# An antibody Fv against a bacterial SseB N-terminal domain protein

An arginine on a strand of the target, a bacterial SseB N-terminal domain-containing protein, meets both an aspartate and a tyrosine of the starting antibody. It shows the two sides of arginine recognition: a charged tip to pair with and a long stem to lean on.

Target: MDVMEVAQVLANAHRAEDPATTAVYLASDPRGSEVRLVEVSASVESTGEVLPFRFRSSPEKGVPLESVVVLLSEDEWRRVQAGELHLPDGWGSPEALRPVV

Starting Fv: VH: DVQLQESGPSLVKPSQTLSLTCSVTGDDIALFSWSWIRKFPGNRLEYMGYVDSDGNTVYNPSLKSRISITRDTSKNQYYLDLNSVTTEDTATYYCANTDLEYWGQGTLVTVSA VL: DIVLTQSPATLSVTPGNSVSLSCRASQSIKNLLHWYQQKSHESPRLLIKFAKNLESGIPSRFSGSGSGTDFTLSINSVETEDFGMYFCQQSAGNLTTFGGGTKLEIK

Here is the predicted structure of the unmutated complex.
Amino acid sequence: MDVMEVAQVLANAHRAEDPATTAVYLASDPRGSEVRLVEVSASVESTGEVLPFRFRSSPEKGVPLESVVVLLSEDEWRRVQAGELHLPDGWGSPEALRPVV
Amino acid sequence: DVQLQESGPSLVKPSQTLSLTCSVTGDDIALFSWSWIRKFPGNRLEYMGYVDSDGNTVYNPSLKSRISITRDTSKNQYYLDLNSVTTEDTATYYCANTDLEYWGQGTLVTVSA
Amino acid sequence: DIVLTQSPATLSVTPGNSVSLSCRASQSIKNLLHWYQQKSHESPRLLIKFAKNLESGIPSRFSGSGSGTDFTLSINSVETEDFGMYFCQQSAGNLTTFGGGTKLEIK
């Protein structure tokens, strides 16, 4: 399964868990070992911290899937785009993120 | 569905290495991250660490000099080695997936002379 | 380290009554707080993910609320099978931590 197709399945599962999700982006993984997602939610409070977590989805058809997710408020997302807050090392620049959905 | 089962000795002597196996069914362990957790007498839970789909590990800093988590993807198993144990390592040990949705049944390991 | 403080340590309740269990985080963890039940001689069982989302197969008398630093697990009309330990767990960052637990026991 293509990494963007995997990202789409995981993004749909994230939106089911949080309907206030406004954007999901696929981040870079130079080692190719995990699916990295940046999730932006209107309902999430701003903390000023970028804290990744793991998320597992079991799609109706196919193999269960896992991602590492950075959950951001809309304000934190603006700070990342402005270079005031940084994604984890190795996740790439905000300009290199690929939109999902 | 994913099932996990711990196996290994129930009694280990001080200064020895505690070695446990987690057998996984329902998932290919090569595709996911897998964890070890322990529960001490008195009901305190401690997350010990995980191994990721690339075989890289992240360990609890309190254990980093003594802990090793490894896997054998051909057997669909992953392992805990905890070196130089003391009686303070007496606990029930659990394997689990890293988002802690699926847990093994737990195995009590007593460290005693 | 993100410290989770659960209170009370023990909660005695007569079946049929409702209870609330508290978990407080040492810093904001957004909604990345999850609740587990552990009965004697069993492994932990996931009840609620992301503060509020009830897991499949968990009775609707369980609910979760809160975000940021203050979280609550509520059990409406406690049943005899609900007695046991309850733990909160945070998934913010690479290293998970657990609360100290609340023991729910029969009054």
């Amino acid at each position: 399964m293509d990494v963007m197709e995997v990202a789409q399945v995981l993004a749909n599962a994230h939106r089911a868990e949080d309907p206030a999700t406004t954007a999901v982006y696929l981040a870079s993984d130079p080692r190719g070992s995990e699916v990295r997602l940046v999730e932006v939610s209107a309902s999430v409070e701003s903390t000023g911290e970028v804290l990744p977590f793991r998320f597992r989805s079991s799609p109706e058809k196919g193999v269960p899937l896992e991602s590492v997710v950075v959950l951001l408020s809309e304000d934190e997302w603006r700070r990342v785009q402005a270079g005031e807050l940084h994604l984890p090392d190795g996740w790439g620049s905000p300009e290199a993120l690929r939109p999902v959905v | 569905d994913v099932q996990l089962q711990e196996s290994g000795p129930s009694l280990v002597k001080p200064s020895q290495t505690l070695s446990l196996t987690c057998s996984v069914t329902g998932d290919d362990i090569a595709l996911f991250s897998w964890s070890w957790i322990r529960k001490f007498p008195g009901n305190r839970l401690e997350y010990m660490g995980y191994v990721d789909s690339d075989g890289n590990t992240v360990y609890n800093p309190s254990l980093k000099s003594r802990i090793s988590i490894t896997r054998d993807t051909s057997k669909n198993q992953y392992y805990l080695d905890l070196n130089s144990v003391t009686t303070e390592d007496t606990a029930t040990y659990y394997c689990a997936n890293t988002d802690l949705e699926y847990w093994g049944q737990g195995t009590l390991v007593t460290v005693s002379a | 380290d993100i410290v989770l403080t659960q209170s009370p340590a023990t909660l005695s309740v007569t079946p049929g009554n409702s209870v609330s269990l508290s978990c407080r985080a040492s810093q904001s963890i957004k909604n990345l707080l999850h609740w587990y039940q552990q009965k004697s001689h069993e492994s932990p069982r996931l009840l609620i993910k992301f503060a509020k989302n009830l897991e499949s197969g968990i009775p609707s008398r369980f609910s979760g609320s809160g975000s940021g630093t203050d979280f609550t697990l509520s059990i409406n009309s406690v049943e005899t099978e609900d007695f046991g330990m309850y733990f909160c767990q945070q998934s913010a960052g690479n290293l998970t931590t657990f609360g100290g637990g609340t023991k729910l026991e029969i009054k």

All structures here, and all verdicts on binding, come from computation rather than measurement. Numbering is sequential along each chain. Antibody residues carry HC (heavy chain) or LC (light chain), and unprefixed residues are the target's. The current lead is the best design so far.

## Around R56, R54 and L51

The first mutant combines HC D27->L, where the aspartate forms a salt bridge with R56, and LC A92->S, where the alanine rests on L51. Under these substitutions, predicted affinity moves sharply downward. No reliable binding mode emerges. Leucine cannot pair with arginine and serine is less suited to a nonpolar neighbour, so either could be responsible.

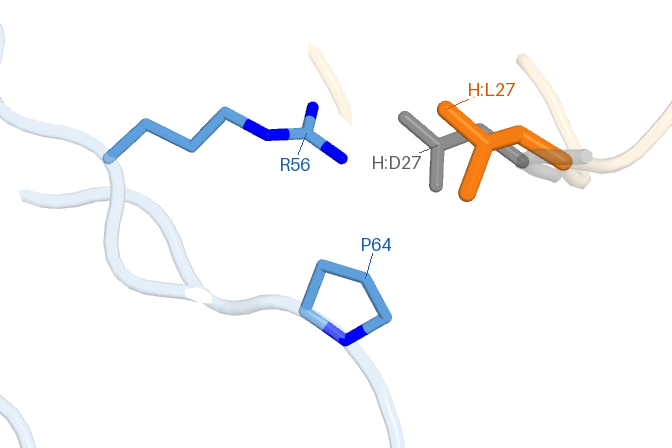
HC D27->L near R56 and P64, overlaid on the lead's pose, with the old side chain gray, the new orange and target residues blue. In every panel, a dashed line is a polar contact in that particular model; a bond that most other predictions lack is treated as absent in the text.

LC A92->S next accompanies HC T98->G and HC E101->D, whose old side chains lie against R54 and graze R56, respectively. The predicted binding outlook is strongly negative. The placement is again uncertain, which casts suspicion on the shared serine without isolating it.

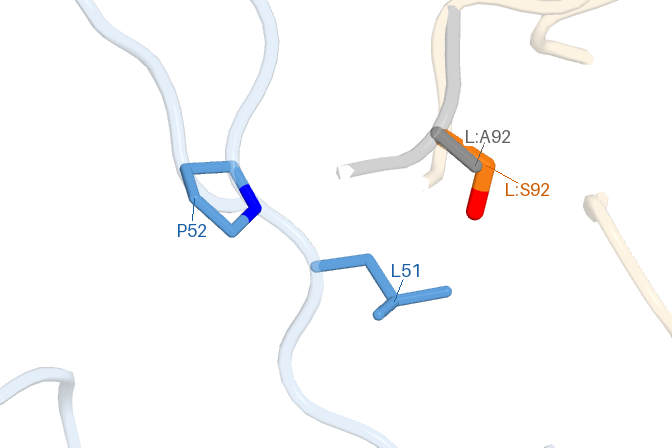
LC A92->S near L51 and P52, overlaid on the lead's pose.

HC T98->G, at the R54 contact, now joins HC L31->S and LC N94->Q, where neither old residue holds a steady contact. This mutant is predicted to associate more readily than the starting design and becomes the current lead. HC S31 stays unengaged and HC G98 just brushes E66. The longer LC Q94 reaches L51 as the LC A92 contact fades. That reach may help, and glycine at HC 98 is evidently tolerable.

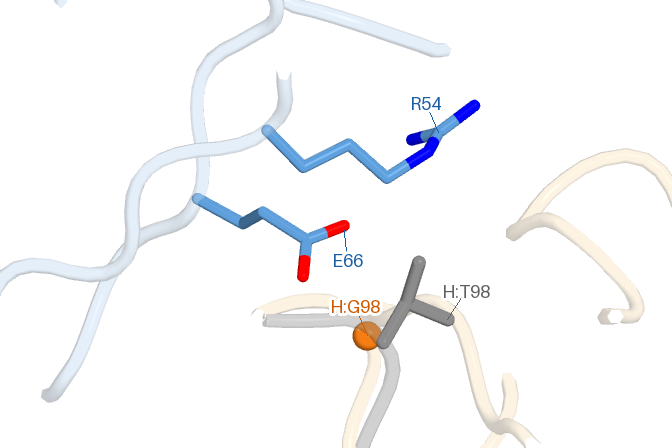
HC T98->G beside R54 and E66.

## The R54–R56 strand and E66

HC S33->R replaces a serine that leans on R54 and hydrogen-bonds to E66, while HC G98->Y fills the space beside E66. Computed against the current lead, the outcome is heavily negative for binding. No pose is dependable. Both side chains grow considerably and may crowd the strand.

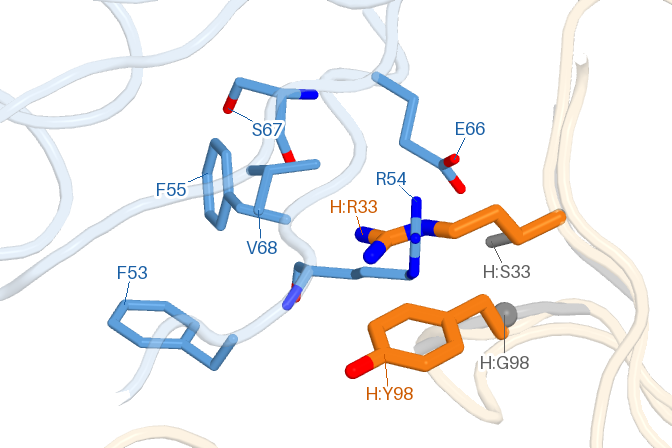
HC S33->R and HC G98->Y near R54 and E66, overlaid on the lead's pose.

HC Y50->K removes a ring lying against R54, and HC N97->M and LC K49->M alter faint contacts with R56 and F55, respectively. The predicted affinity comes out far behind the lead's. The complex is poorly defined, though a lysine facing R54 would plausibly replace packing with repulsion.

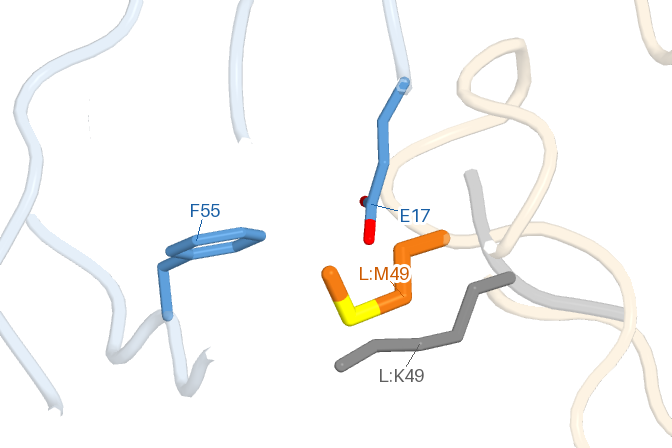
LC K49->M near E17 and F55.

HC F32->L changes the ring covering P64, L65 and E66. With it come HC D99->V and LC S28->E, replacing hydrogen-bond partners of the R56 backbone and E45, respectively. The modelled association is weaker than the lead's. HC L32 covers the same patch, HC V99 lies along R54, F55 and R56, and LC E28 touches T47 but sits near the like-charged E45. Lost hydrogen bonds and repulsion may outweigh the gains, which include an LC K49 salt bridge to E17.

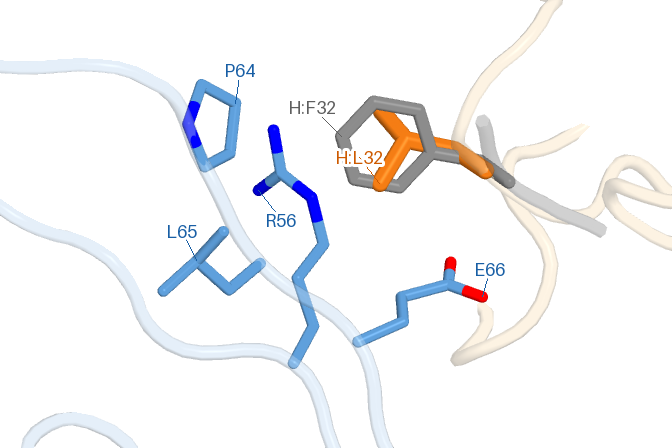
HC F32->L among R56, P64, L65 and E66.

HC F32->W enlarges that ring, HC S33->V removes the hydroxyl beside R54 and E66, and LC Q27->K changes a marginal contact with E49. Under this combination, predicted affinity falls steeply. There is no trustworthy pose, so added bulk and lost polarity remain only candidate causes.

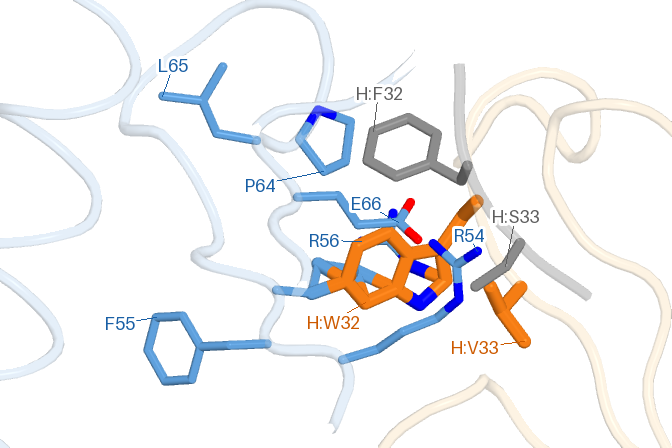
HC F32->W and HC S33->V near R54, P64 and E66.

HC F32->N, on the P64–E66 patch, is combined with HC G98->Y near E66 and HC Y102->K, where tyrosine leans on R56. The computed outlook for binding is very poor. The antibody finds no clear position, perhaps because aromatic packing is lost and another positive charge approaches R56.

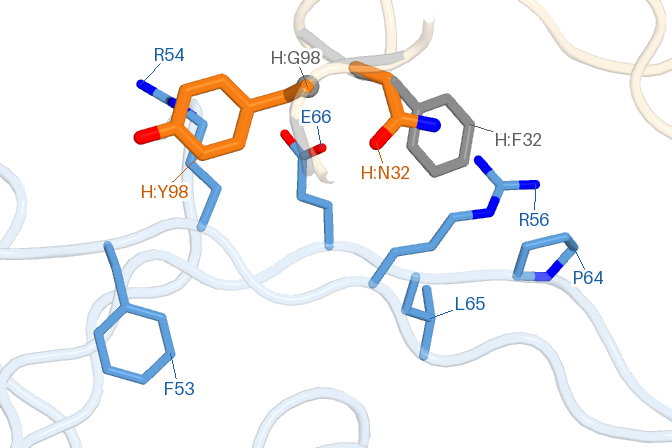
HC F32->N and HC G98->Y near R54, P64 and E66, overlaid on the lead's pose.

HC S33->D puts an acid beside R54 and E66. HC N56->R changes a slight contact with R31, and LC Q94->D replaces the glutamine on L51. The mutant is expected to associate far less readily than the lead. It docks differently: HC D33 hydrogen-bonds to S58, HC R56 has no steady partner, and LC D94 grazes R54. Like charges at E66 and R31 may disfavor the original arrangement.

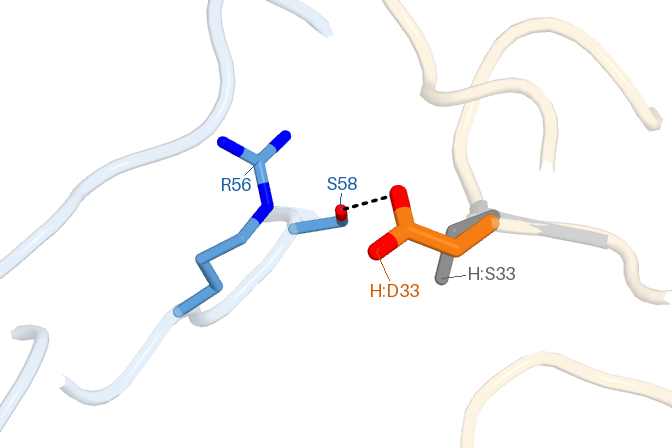
HC S33->D near R56 and S58, with the lead overlaid on the new pose.

HC G98->L adds a side chain near E66, and HC D99->N neutralizes the aspartate bonded to the R56 backbone. Computed against the lead, binding suffers greatly. No convincing pose results. As with tyrosine, bulk at HC 98 is suspect, although the lost charge could also matter.

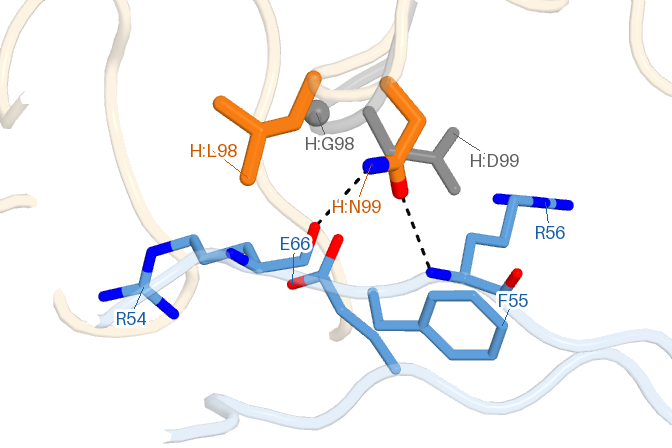
HC G98->L and HC D99->N near R54, R56 and E66.

## E17 and the flanking loops

HC Y102->W enlarges the ring on R56, LC N53->L replaces an amide bonded to the side chain and backbone of E17, and LC A92->F enlarges a residue skimming L51. Predicted affinity comes out a long way behind the lead's. The binding mode is unresolved. Leucine cannot supply those hydrogen bonds, and the larger rings may not fit.

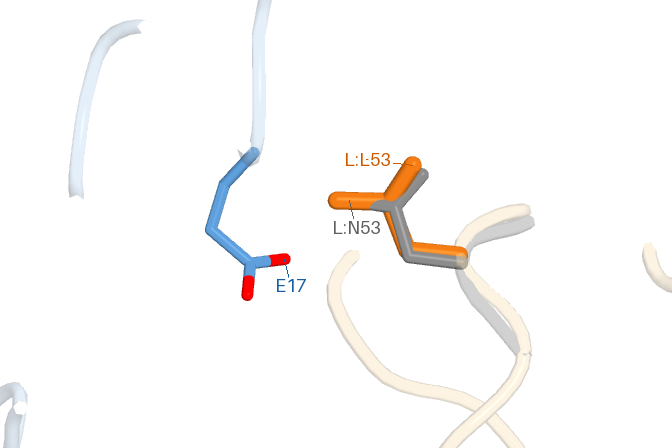
LC N53->L beside E17, overlaid on the lead's pose.

HC D54->E lengthens an acid that pairs with R31 and hydrogen-bonds to S33. LC S28->L gives up the hydroxyl bonded to E45, and LC Q94->L replaces the glutamine on L51. The modelled association is stronger, making this mutant the current lead. HC E54 keeps its partners despite nearing the like-charged D29. LC L28 settles on T47, LC L94 meets P52 and F53, and LC K30 gains a backbone hydrogen bond to E45. Nonpolar packing may explain the gain. Unlike the earlier glutamate, LC L28 brings no charge toward E45.

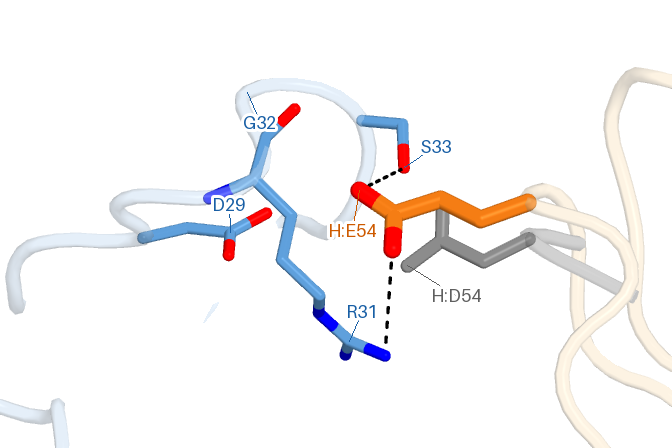
HC D54->E beside D29, R31 and S33.

HC N56->D changes the asparagine grazing R31, and HC E101->S shortens a glutamate now hydrogen-bonded to S58. Under these substitutions, predicted affinity moves upward, and both are carried forward. HC D56 forms a salt bridge with R31, the likeliest benefit. HC S101 only brushes R56, but HC V2 now rests on that arginine and HC D99 on both it and F55. Meanwhile, LC L94 loses P52 and F53.

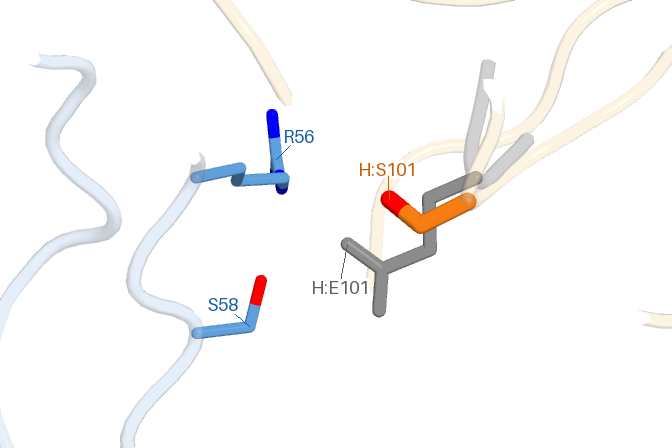
HC E101->S near R56 and S58.

## From R56 to the E76 helix

HC D99->S shortens the aspartate that lies on F55 and R56 and bonds to the R56 backbone. LC K30->R replaces a lysine that runs past V44, T47 and L71, hydrogen-bonds to the L71 backbone and pairs with E76. The predicted binding outlook is strongly negative. LC R30 keeps those contacts and adds a hydrogen bond to T47, though the backbone bond to E45 goes. HC S99 scarcely reaches R56, and HC V2 loses it. The loosened hold on R56 seems the likelier cause.

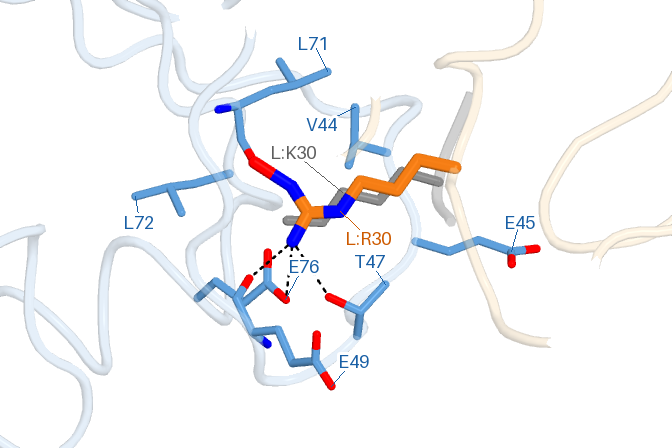
LC K30->R among V44, T47, L71 and E76.

HC Y102->D removes the ring on R56, and LC K30->F replaces the lysine paired with E76. This mutant is predicted to associate far less readily than the lead. Its pose is uncertain, but phenylalanine cannot form the salt bridge and aspartate offers little packing surface.

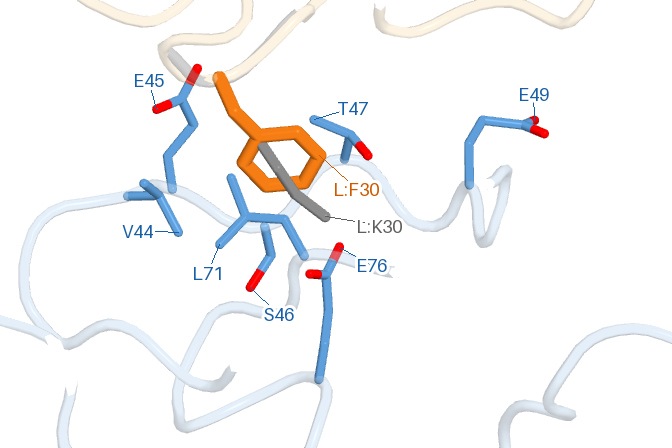
LC K30->F near T47, L71 and E76, overlaid on the lead's pose.

## What the target asks of a binder

The best design carries HC L31->S, HC D54->E, HC N56->D, HC T98->G, HC E101->S, LC S28->L and LC N94->L. It has a confidently modelled interface and is predicted to bind far better than the start.

Final Fv: VH: DVQLQESGPSLVKPSQTLSLTCSVTGDDIASFSWSWIRKFPGNRLEYMGYVDSEGDTVYNPSLKSRISITRDTSKNQYYLDLNSVTTEDTATYYCANGDLSYWGQGTLVTVSA VL: DIVLTQSPATLSVTPGNSVSLSCRASQLIKNLLHWYQQKSHESPRLLIKFAKNLESGIPSRFSGSGSGTDFTLSINSVETEDFGMYFCQQSAGLLTTFGGGTKLEIK

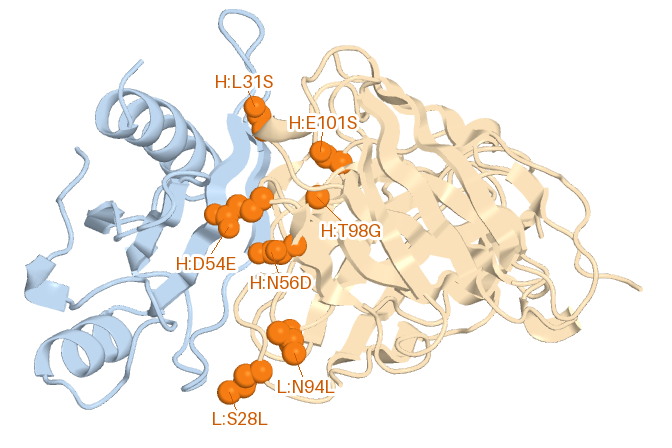
The final complex, with the target pale blue, the antibody pale orange and side chains that differ from the start as orange spheres.

Because substitutions came in groups, each positional preference is an inference. The predictions favor surrounding R56 with acids at HC 27 and HC 99 and tyrosine at HC 102. R54 and the P64–E66 patch suit tyrosine at HC 50, phenylalanine at HC 32, a small hydroxyl at HC 33 and minimal bulk at HC 98. R31 welcomes acids at HC 54 and HC 56.

On the light chain, the models favor a positive side chain at LC 30 reaching E76, leucine at LC 28 against T47, and an amide at LC 53 for E17. LC L32 and LC F50, never varied, cover F53. They disfavor crowding HC 33 or HC 98, removing established salt bridges, and placing positive charges near the arginines or an acid beside E45.